# A minibinder for a NifU N-terminal domain

Our target was a NifU N-terminal domain-containing protein, from a family involved in assembling iron–sulfur clusters.

Here is the target sequence: MNEVKSLMIKSGYSDKAIDYYLQKINVGELKDPSVKVIYTGPCGDTMEIFLEISSNVIEDAKFQAIGCAGAFVSGSALMEMIKGKTLEQSEKIHEMNVIDDLGGIPEAKIHCACLAVRTLRMAIEKFKGSEFHPGTVYKPQ

And here is the starting binder, 64 residues long: MHYVATIFFPGADDALHVDRSGPEVLDILRRRLEGIAREGYTVKSPTTESEDVLRVIREVFENN

Predicted starting complex, target first:
Amino acid sequence: MNEVKSLMIKSGYSDKAIDYYLQKINVGELKDPSVKVIYTGPCGDTMEIFLEISSNVIEDAKFQAIGCAGAFVSGSALMEMIKGKTLEQSEKIHEMNVIDDLGGIPEAKIHCACLAVRTLRMAIEKFKGSEFHPGTVYKPQ
Amino acid sequence: MHYVATIFFPGADDALHVDRSGPEVLDILRRRLEGIAREGYTVKSPTTESEDVLRVIREVFENN
């Protein structure tokens, strides 16, 4: 989308952020995720994160969204950053880590990195709360 | 149903992007568009082939 790229350049997105958006990096869903969570932030943007987790490691990560380009590029970067990491490592990621990985986003869009990080933390928390103990098999949606 | 759309608003610094599956997508989109309409924006040239998305856009901006 040439018009979208033009808007992103004018707004001050980095080349990496623009490439993530245009290539739809990590946009999608997982067929049978270990956990999924949906969150709508104060700005009205909505993100859904899907994680595949095995032995305390995030094996795969995807997201879908309704929102600005900032939400999409933040989601793309965050999902890429967490693949192969433990849940503990992933919980330590803050919005500035996402922005630094992207190479910069407009100041007005910093809240989109916050949205992505908040949604990720909710997903990890939901997964931890749904882990079964010996003798119990329960996985709430 | 997987919905994909890009919706432009004359004078705005950004577009609204949709890339999400599920039955609730249209309701989420409607609420978001209603907020944008209340700020005084109009819509131009949405990029989508979804009749459902186009209908939501018309309902929000035609009935404003």
């Amino acid at each position: 989308m040439n018009e979208v790229k033009s808007l992103m350049i004018k707004s001050g997105y980095s080349d990496k952020a623009i490439d993530y958006y245009l290539q739809k990096i990590n946009v999608g869903e997982l067929k049978d995720p270990s956990v999924k969570v949906i969150y709508t932030g104060p700005c009205g943007d909505t993100m859904e994160i899907f994680l595949e987790i095995s032995s305390n490691v995030i094996e795969d990560a995807k997201f879908q969204a309704i929102g600005c380009a900032g939400a999409f590029v933040s989601g793309s970067a965050l999902m890429e950053m967490i693949k192969g990491k433990t849940l503990e490592q992933s919980e330590k990621i803050h919005e500035m880590n996402v922005i630094d990985d992207l190479g910069g986003i407009p100041e007005a869009k910093i809240h989109c990195a916050c949205l992505a990080v908040r949604t990720l933390r909710m997903a990890i928390e939901k997964f931890k709360g749904s882990e079964f103990h010996p003798g119990t098999v329960y996985k709430p949606q | 149903m997987h919905y994909v759309a890009t919706i432009f608003f004359p004078g705005a610094d950004d577009a609204l992007h949709v890339d999400r599956s599920g039955p609730e997508v249209l309701d989420i989109l409607r609420r978001r568009l209603e907020g944008i309409a209340r700020e005084g924006y109009t819509v131009k040239s949405p990029t989508t082939e979804s009749e459902d998305v186009l209908r939501v856009i018309r309902e929000v901006f035609e009935n404003n």

The site centred on the target's strand from Gln64 to Gly67. On one side lay Val4, Leu7, Tyr21, Ala69 and Phe72, all in helices. On the other lay the strand residues Ile38 and Gly44 through Glu48. The binder's second strand paired with the target through backbone hydrogen bonds to Ala65 and Gly67, while its first helix reached across Thr46 and Ile66.

Every structure here was computed, and every effect on binding came from calculation rather than experiment. Each trial was made on, and compared with, the best design up to that point, which I will call the parent sequence.

## The paired strand and its surroundings

The first trial combined H17E, in the binder's second strand, with R32G, in its first helix. The predicted outcome was a loss of binding to the target. His17 had nestled among the target's Val4, Tyr21, Cys68, Ala69 and Phe72. Glutamate kept the hydrogen bonds to Tyr21 and the Gly67 backbone, but lost Val4, Cys68 and Ala69. Glycine gave up Arg32's contact with the target's Gly44 and its salt bridge to Asp45, and the binder's Asp13 lost a backbone hydrogen bond to Ser11. Either replacement could have been responsible, and neither was kept.

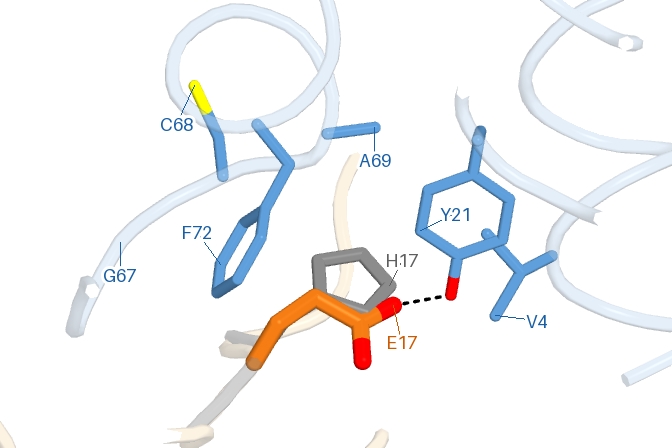
H17E is shown with the target's Val4, Tyr21, Cys68, Ala69 and Phe72, with the old side chain in gray, the new one in orange and target residues in blue. Each close-up shows one of several predicted models, with close polar atoms joined by dashes; the description keeps to bonds found in a majority of the models.

Next came L16I, in the same strand, and in this binder it did not appreciably alter modelled binding. Leucine and isoleucine both rested against the target's Gly67. With no side chain, glycine offers a flat patch of backbone, which apparently suited either shape. Leu16 stayed.

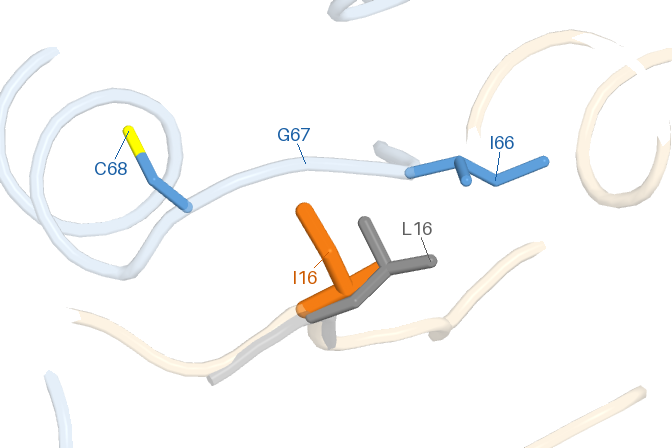
L16I is shown beside the target's Ile66, Gly67 and Cys68.

The F8V replacement, in the binder's first strand, spared predicted affinity for the target. Phenylalanine had covered the target's Glu3, Val4 and Leu7. The smaller valine reached only Glu3, against which the binder's Lys44 now also settled. This suggested that the ring's wider coverage mattered little, but with nothing gained, Phe8 remained.

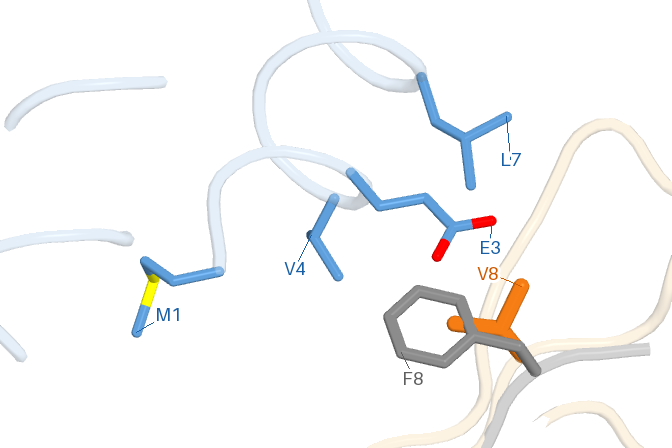
F8V is shown with the target's Met1, Glu3, Val4 and Leu7.

The P10D variant, altered in a binder loop, showed better computed binding. Neither proline nor aspartate made steady contact with the target, and the only change elsewhere was that the binder's Asp14 lost touch with Cys68. So the contacts did not explain the gain. Removing proline's rigid ring might have let the loop settle differently, but that is conjecture. P10D entered the parent sequence.

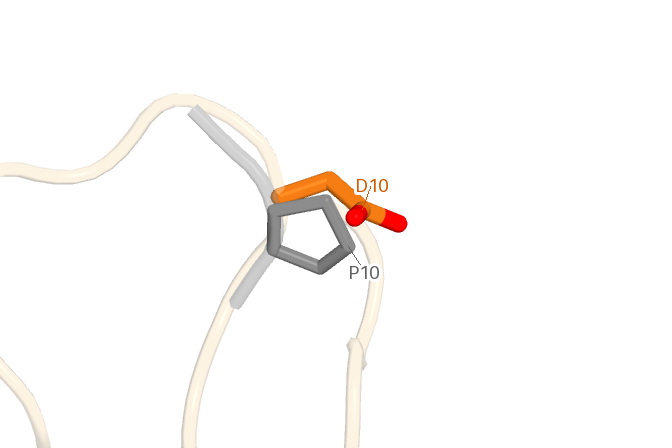
P10D is shown with no target residue near enough to be drawn.

Back on the second strand, D19L and R20D together seemed to diminish affinity in the model. Leu19 kept the backbone hydrogen bond to the target's Ala65 and the contacts with Val27 and Phe72, but could only lean on Lys24, where aspartate had formed a salt bridge. Asp20 made a hydrogen bond to Gln64, yet put a negative charge beside the target's Glu48, formerly arginine's salt-bridge partner. The binder's Ser21 also lost its backbone hydrogen bond to Gln64. Charge repulsion was a plausible culprit, though the two replacements could not be separated. Both were dropped.

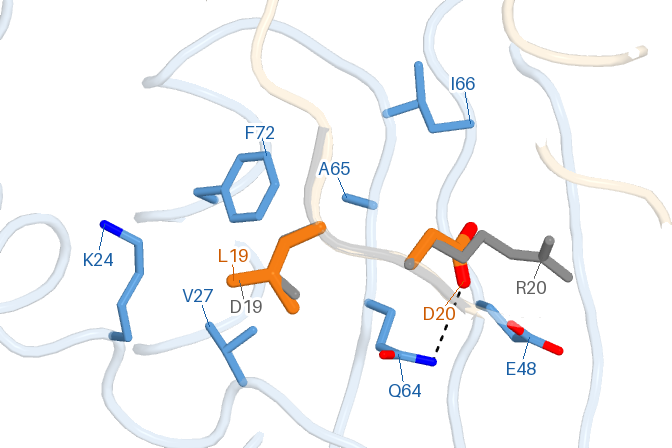
D19L and R20D are shown with the target's Lys24, Val27, Glu48, Gln64, Ile66 and Phe72.

## The surface around the target's Ile66

With R32K applied to the binder's first helix, predicted binding to the target was maintained. Lysine, like arginine, lay against the target's Gly44 and formed a salt bridge with Asp45, and it added a hydrogen bond to the backbone of Cys43. Either long, positive side chain appeared able to serve this acidic spot. The parent sequence kept arginine.

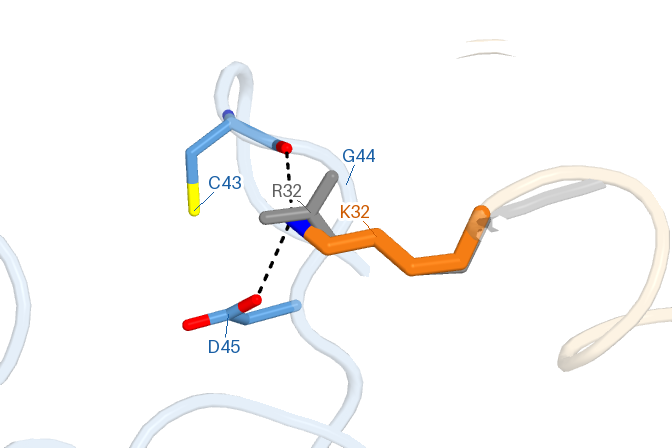
R32K is shown next to the target's Cys43, Gly44 and Asp45.

For R20M, on the second strand, the computed outcome was a gain in binding. Arginine had touched the target's Gln64 and Ile66 and paired with Glu48. Methionine gave up that salt bridge and spread across Ile38, Thr46, Met47, Gln64, Ala65 and Ile66. Meanwhile the binder's Leu29 came into contact with Ile66, and its Asp19 lost the salt bridge to the target's Lys24.

Notice the trade: charge pairs went, and nonpolar contact grew. Salt bridges on a protein surface compete with water and often contribute less than we expect, whereas a flexible, greasy side chain can mould itself to a surface and shield it. That was the likely advantage here, and R20M was carried forward.

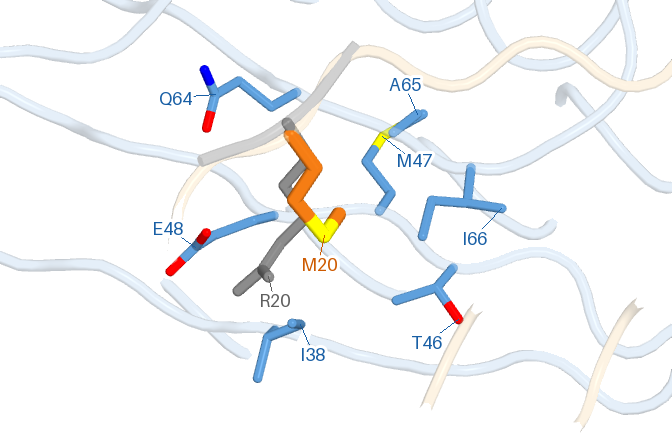
R20M is shown among the target's Ile38, Thr46, Met47, Glu48, Gln64, Ala65 and Ile66.

In this new parent sequence, E24L in the first helix left predicted binding much as it was. The binder's Glu24 had touched the target's Ile38 while sitting close to the like charge of Glu48. Leucine removed that charge but made no steady contact of its own. The two effects may have cancelled, or both may have been small. Glu24 was retained.

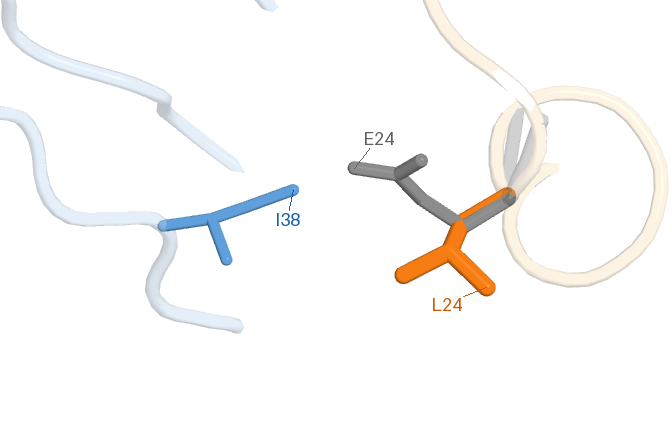
E24L is shown near the target's Ile38.

The V18R replacement, in the middle of the second strand, severely compromised predicted affinity. Valine had sat against the target's Ile66. With arginine, the binder could not be placed reliably on the target, so there were no trustworthy new contacts to read. My inference is that a long, charged side chain fitted badly where a compact nonpolar one had met Ile66, right between the residues that paired the backbones. Val18 stayed.

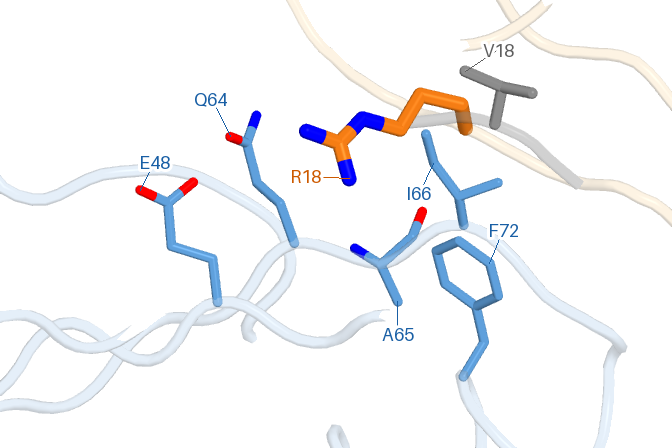
V18R is shown with the target's Glu48, Gln64, Ala65, Ile66 and Phe72.

One position along, the D19N variant showed essentially unchanged binding in the calculation. Asparagine preserved the contacts with the target's Val27 and Phe72 and the backbone hydrogen bond to Ala65, although the binder's Met20 lost contact with Met47. The salt bridge to the target's Lys24 had already gone, which may be why the charge was dispensable. The parent sequence kept Asp19.

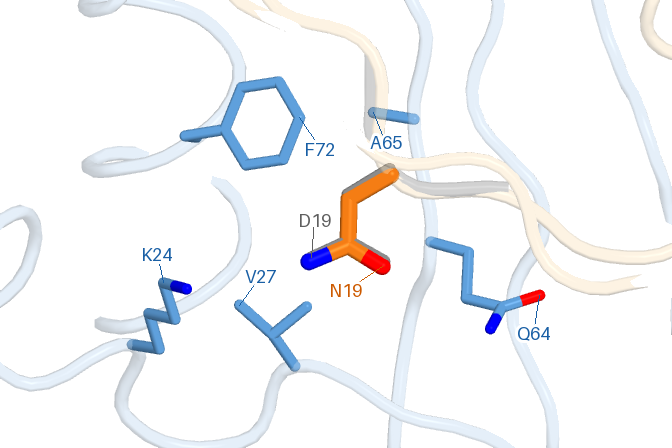
D19N is shown with the target's Lys24, Val27, Gln64, Ala65 and Phe72.

L29D, in the first helix, seemed to diminish modelled affinity sharply. The binder's Leu29 had pressed against the target's Ile66, whereas aspartate only grazed it, and Met20 again lost Met47. A carboxylate is costly to withdraw from water, and isoleucine offers it no partner in return. Aspartate also favors helices less than leucine does, so the binder's own fold may have suffered. The replacement was discarded.

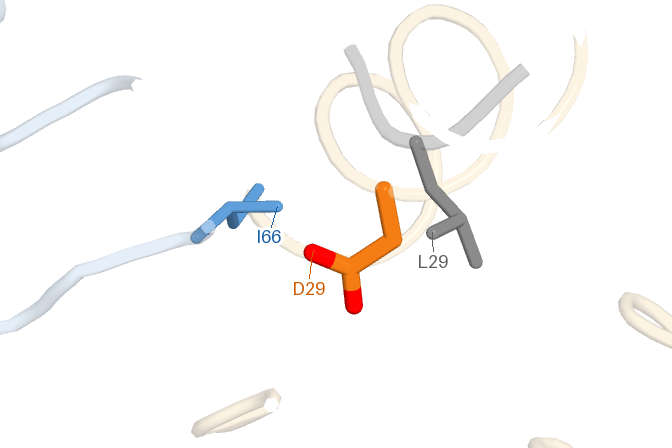
L29D is shown beside the target's Ile66.

With I28L applied next door, binding was presumably maintained, going by the prediction. Isoleucine had rested on the target's Thr46 and Ile66, while leucine brushed lightly over Ile38, Thr40, Thr46 and Ile66. Remaining nonpolar may have counted for more than the exact fit. Ile28 was left in place.

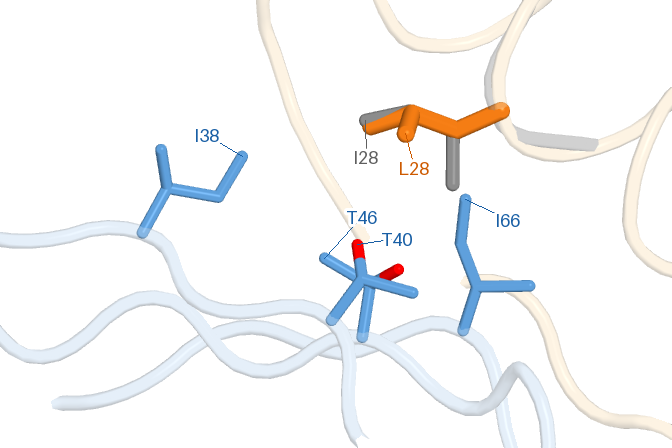
I28L is shown with the target's Ile38, Thr40, Thr46 and Ile66.

R32K then came up again, now in the presence of Met20, and the predicted outcome was no real change in binding. This time arginine already had the hydrogen bond to the target's Cys43 backbone. Lysine reproduced it, along with the Gly44 contact and the Asp45 salt bridge, though the binder's Leu29 slipped off Ile66. The two basic residues again looked interchangeable, and arginine stayed.

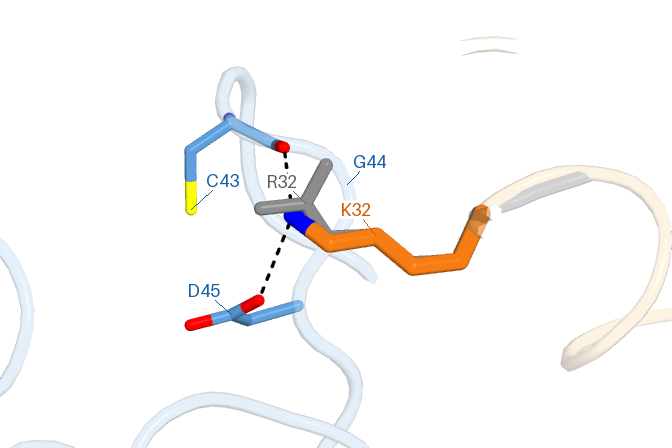
R32K is shown in this parent sequence with the target's Cys43, Gly44 and Asp45.

## Along the second strand and the loop before it

A15P, in the loop leading into the second strand, made no appreciable difference to computed binding. Alanine had only glancing contact with the target's Leu7, Gly67, Cys68 and Ala69, while proline settled on Leu7. The loop apparently tolerated the ring without profiting from it, and Ala15 remained.

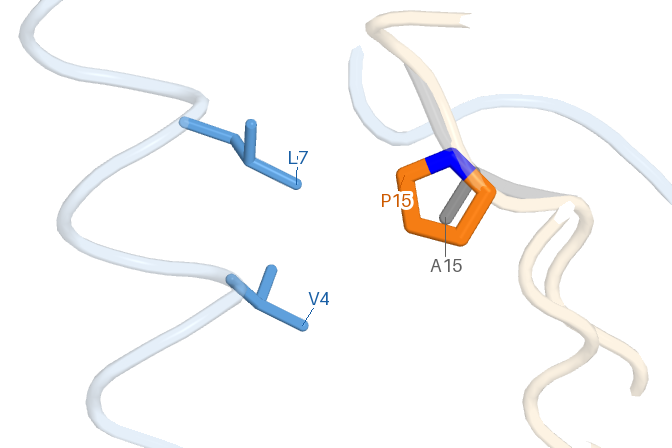
A15P is shown near the target's Val4 and Leu7.

The pair L16Y and R32Y greatly compromised predicted affinity for the target. Tyr16 touched the target's Ile66 and Gly67, as leucine did in this parent sequence. Tyr32 made no steady contact, forfeiting the interactions with Cys43, Gly44 and Asp45. The binder's Val25 gained contact with Ile66 as its Leu29 lost it, hinting at a shifted helix. Losing the positive charge at 32 was a reasonable suspect, but so was crowding by the larger ring at 16. Neither replacement went forward.

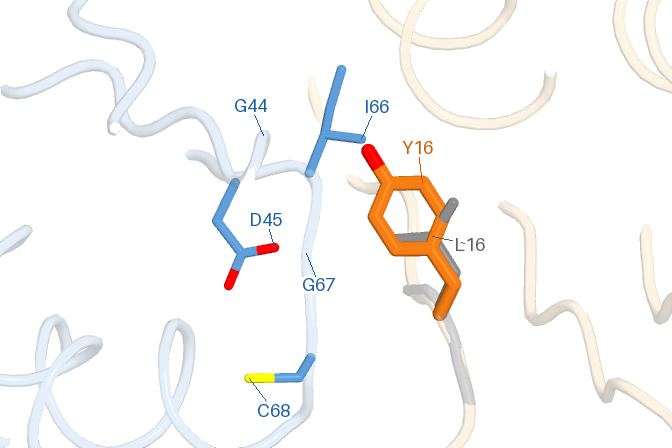
L16Y is shown with the target's Gly44, Asp45, Ile66, Gly67 and Cys68.

The M20V variant showed poorer modelled binding. Valine still met the target's Gln64, Ala65 and Ile66, but fell short of Ile38, Thr46 and Met47, which methionine had reached. Valine is both nonpolar and well suited to strands, so those qualities alone were apparently not enough. The position seemed to reward length too, and Met20 was kept.

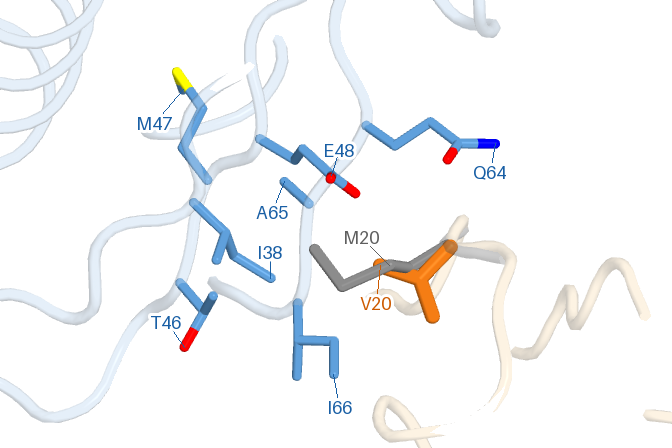
M20V is shown among the target's Ile38, Thr46, Met47, Gln64, Ala65 and Ile66.

H17I, together with P46A in the binder's third strand, seemed to enhance predicted affinity. Isoleucine gave up histidine's hydrogen bond to the target's Tyr21 and its contact with Val4. It still lay against Tyr21, Cys68, Ala69 and Phe72, and kept the backbone hydrogen bond to Gly67. Binder position 46 had no steady target contact before or after. A hydrocarbon side chain may have suited that largely nonpolar pocket, and removing a proline may have steadied the binder's sheet, but neither replacement was tested alone. Both joined the parent sequence.

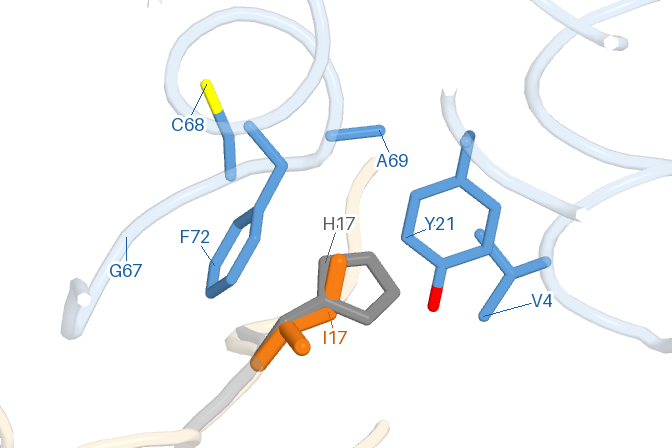
H17I is shown with the target's Val4, Tyr21, Gly67, Cys68, Ala69 and Phe72.

With I17L applied, modelled binding was maintained. Leucine lost contact with the target's Cys68 but kept Tyr21, Ala69, Phe72 and the backbone bond to Gly67. The pocket appeared to accept either branched shape, and Ile17 stayed.

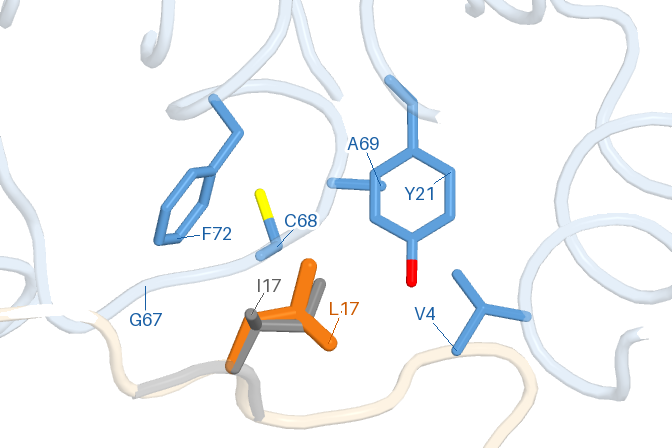
I17L is shown with the target's Tyr21, Gly67, Cys68, Ala69 and Phe72.

## What this target wants from a binder

The best design overall carried P10D, H17I, R20M and P46A. It was predicted to bind far better than the starting binder, and its interface was modelled with confidence.

Here is its sequence: MHYVATIFFDGADDALIVDMSGPEVLDILRRRLEGIAREGYTVKSATTESEDVLRVIREVFENN

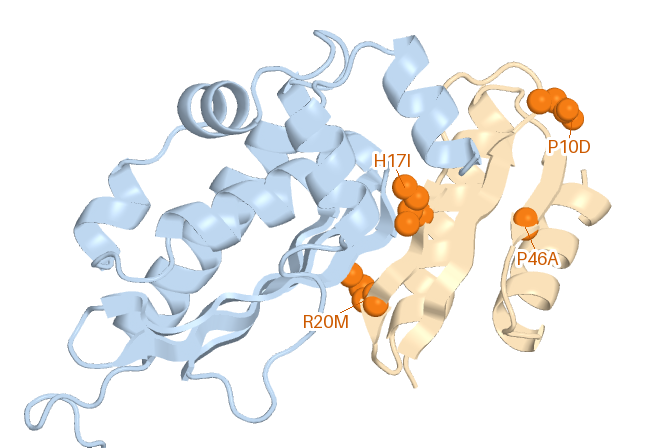
The final complex is shown with the target in pale blue, the binder in pale orange and the side chains that differ from the start as orange spheres.

The predictions favored a binder strand paired with the target's Ala65 and Gly67 through the backbone of positions 19 and 17, with nonpolar side chains around that pairing. Binder position 20 did best with long, flexible methionine reaching toward the target's Ile38, Thr46 and Met47. Position 17 took isoleucine or leucine against Tyr21 and Phe72. The target's Ile66 was the hub, met by the binder's Val18 and Leu29 and by leucine or isoleucine at 16 and 28.

At the rim, the predictions supported arginine or lysine at binder position 32, facing the target's Asp45, although that charge was only ever removed alongside another replacement. Binder positions 8, 15, 19 and 24 tolerated the single replacements tried. Away from the contacts, the favored design had aspartate at 10 and alanine at 46 in place of prolines, the latter never assessed alone.

Above all, the predictions argued against putting charge at binder positions 18 and 29, beside the target's Ile66. They also disfavored shortening the side chain at 20 and, less certainly, placing an acid there next to the target's Glu48.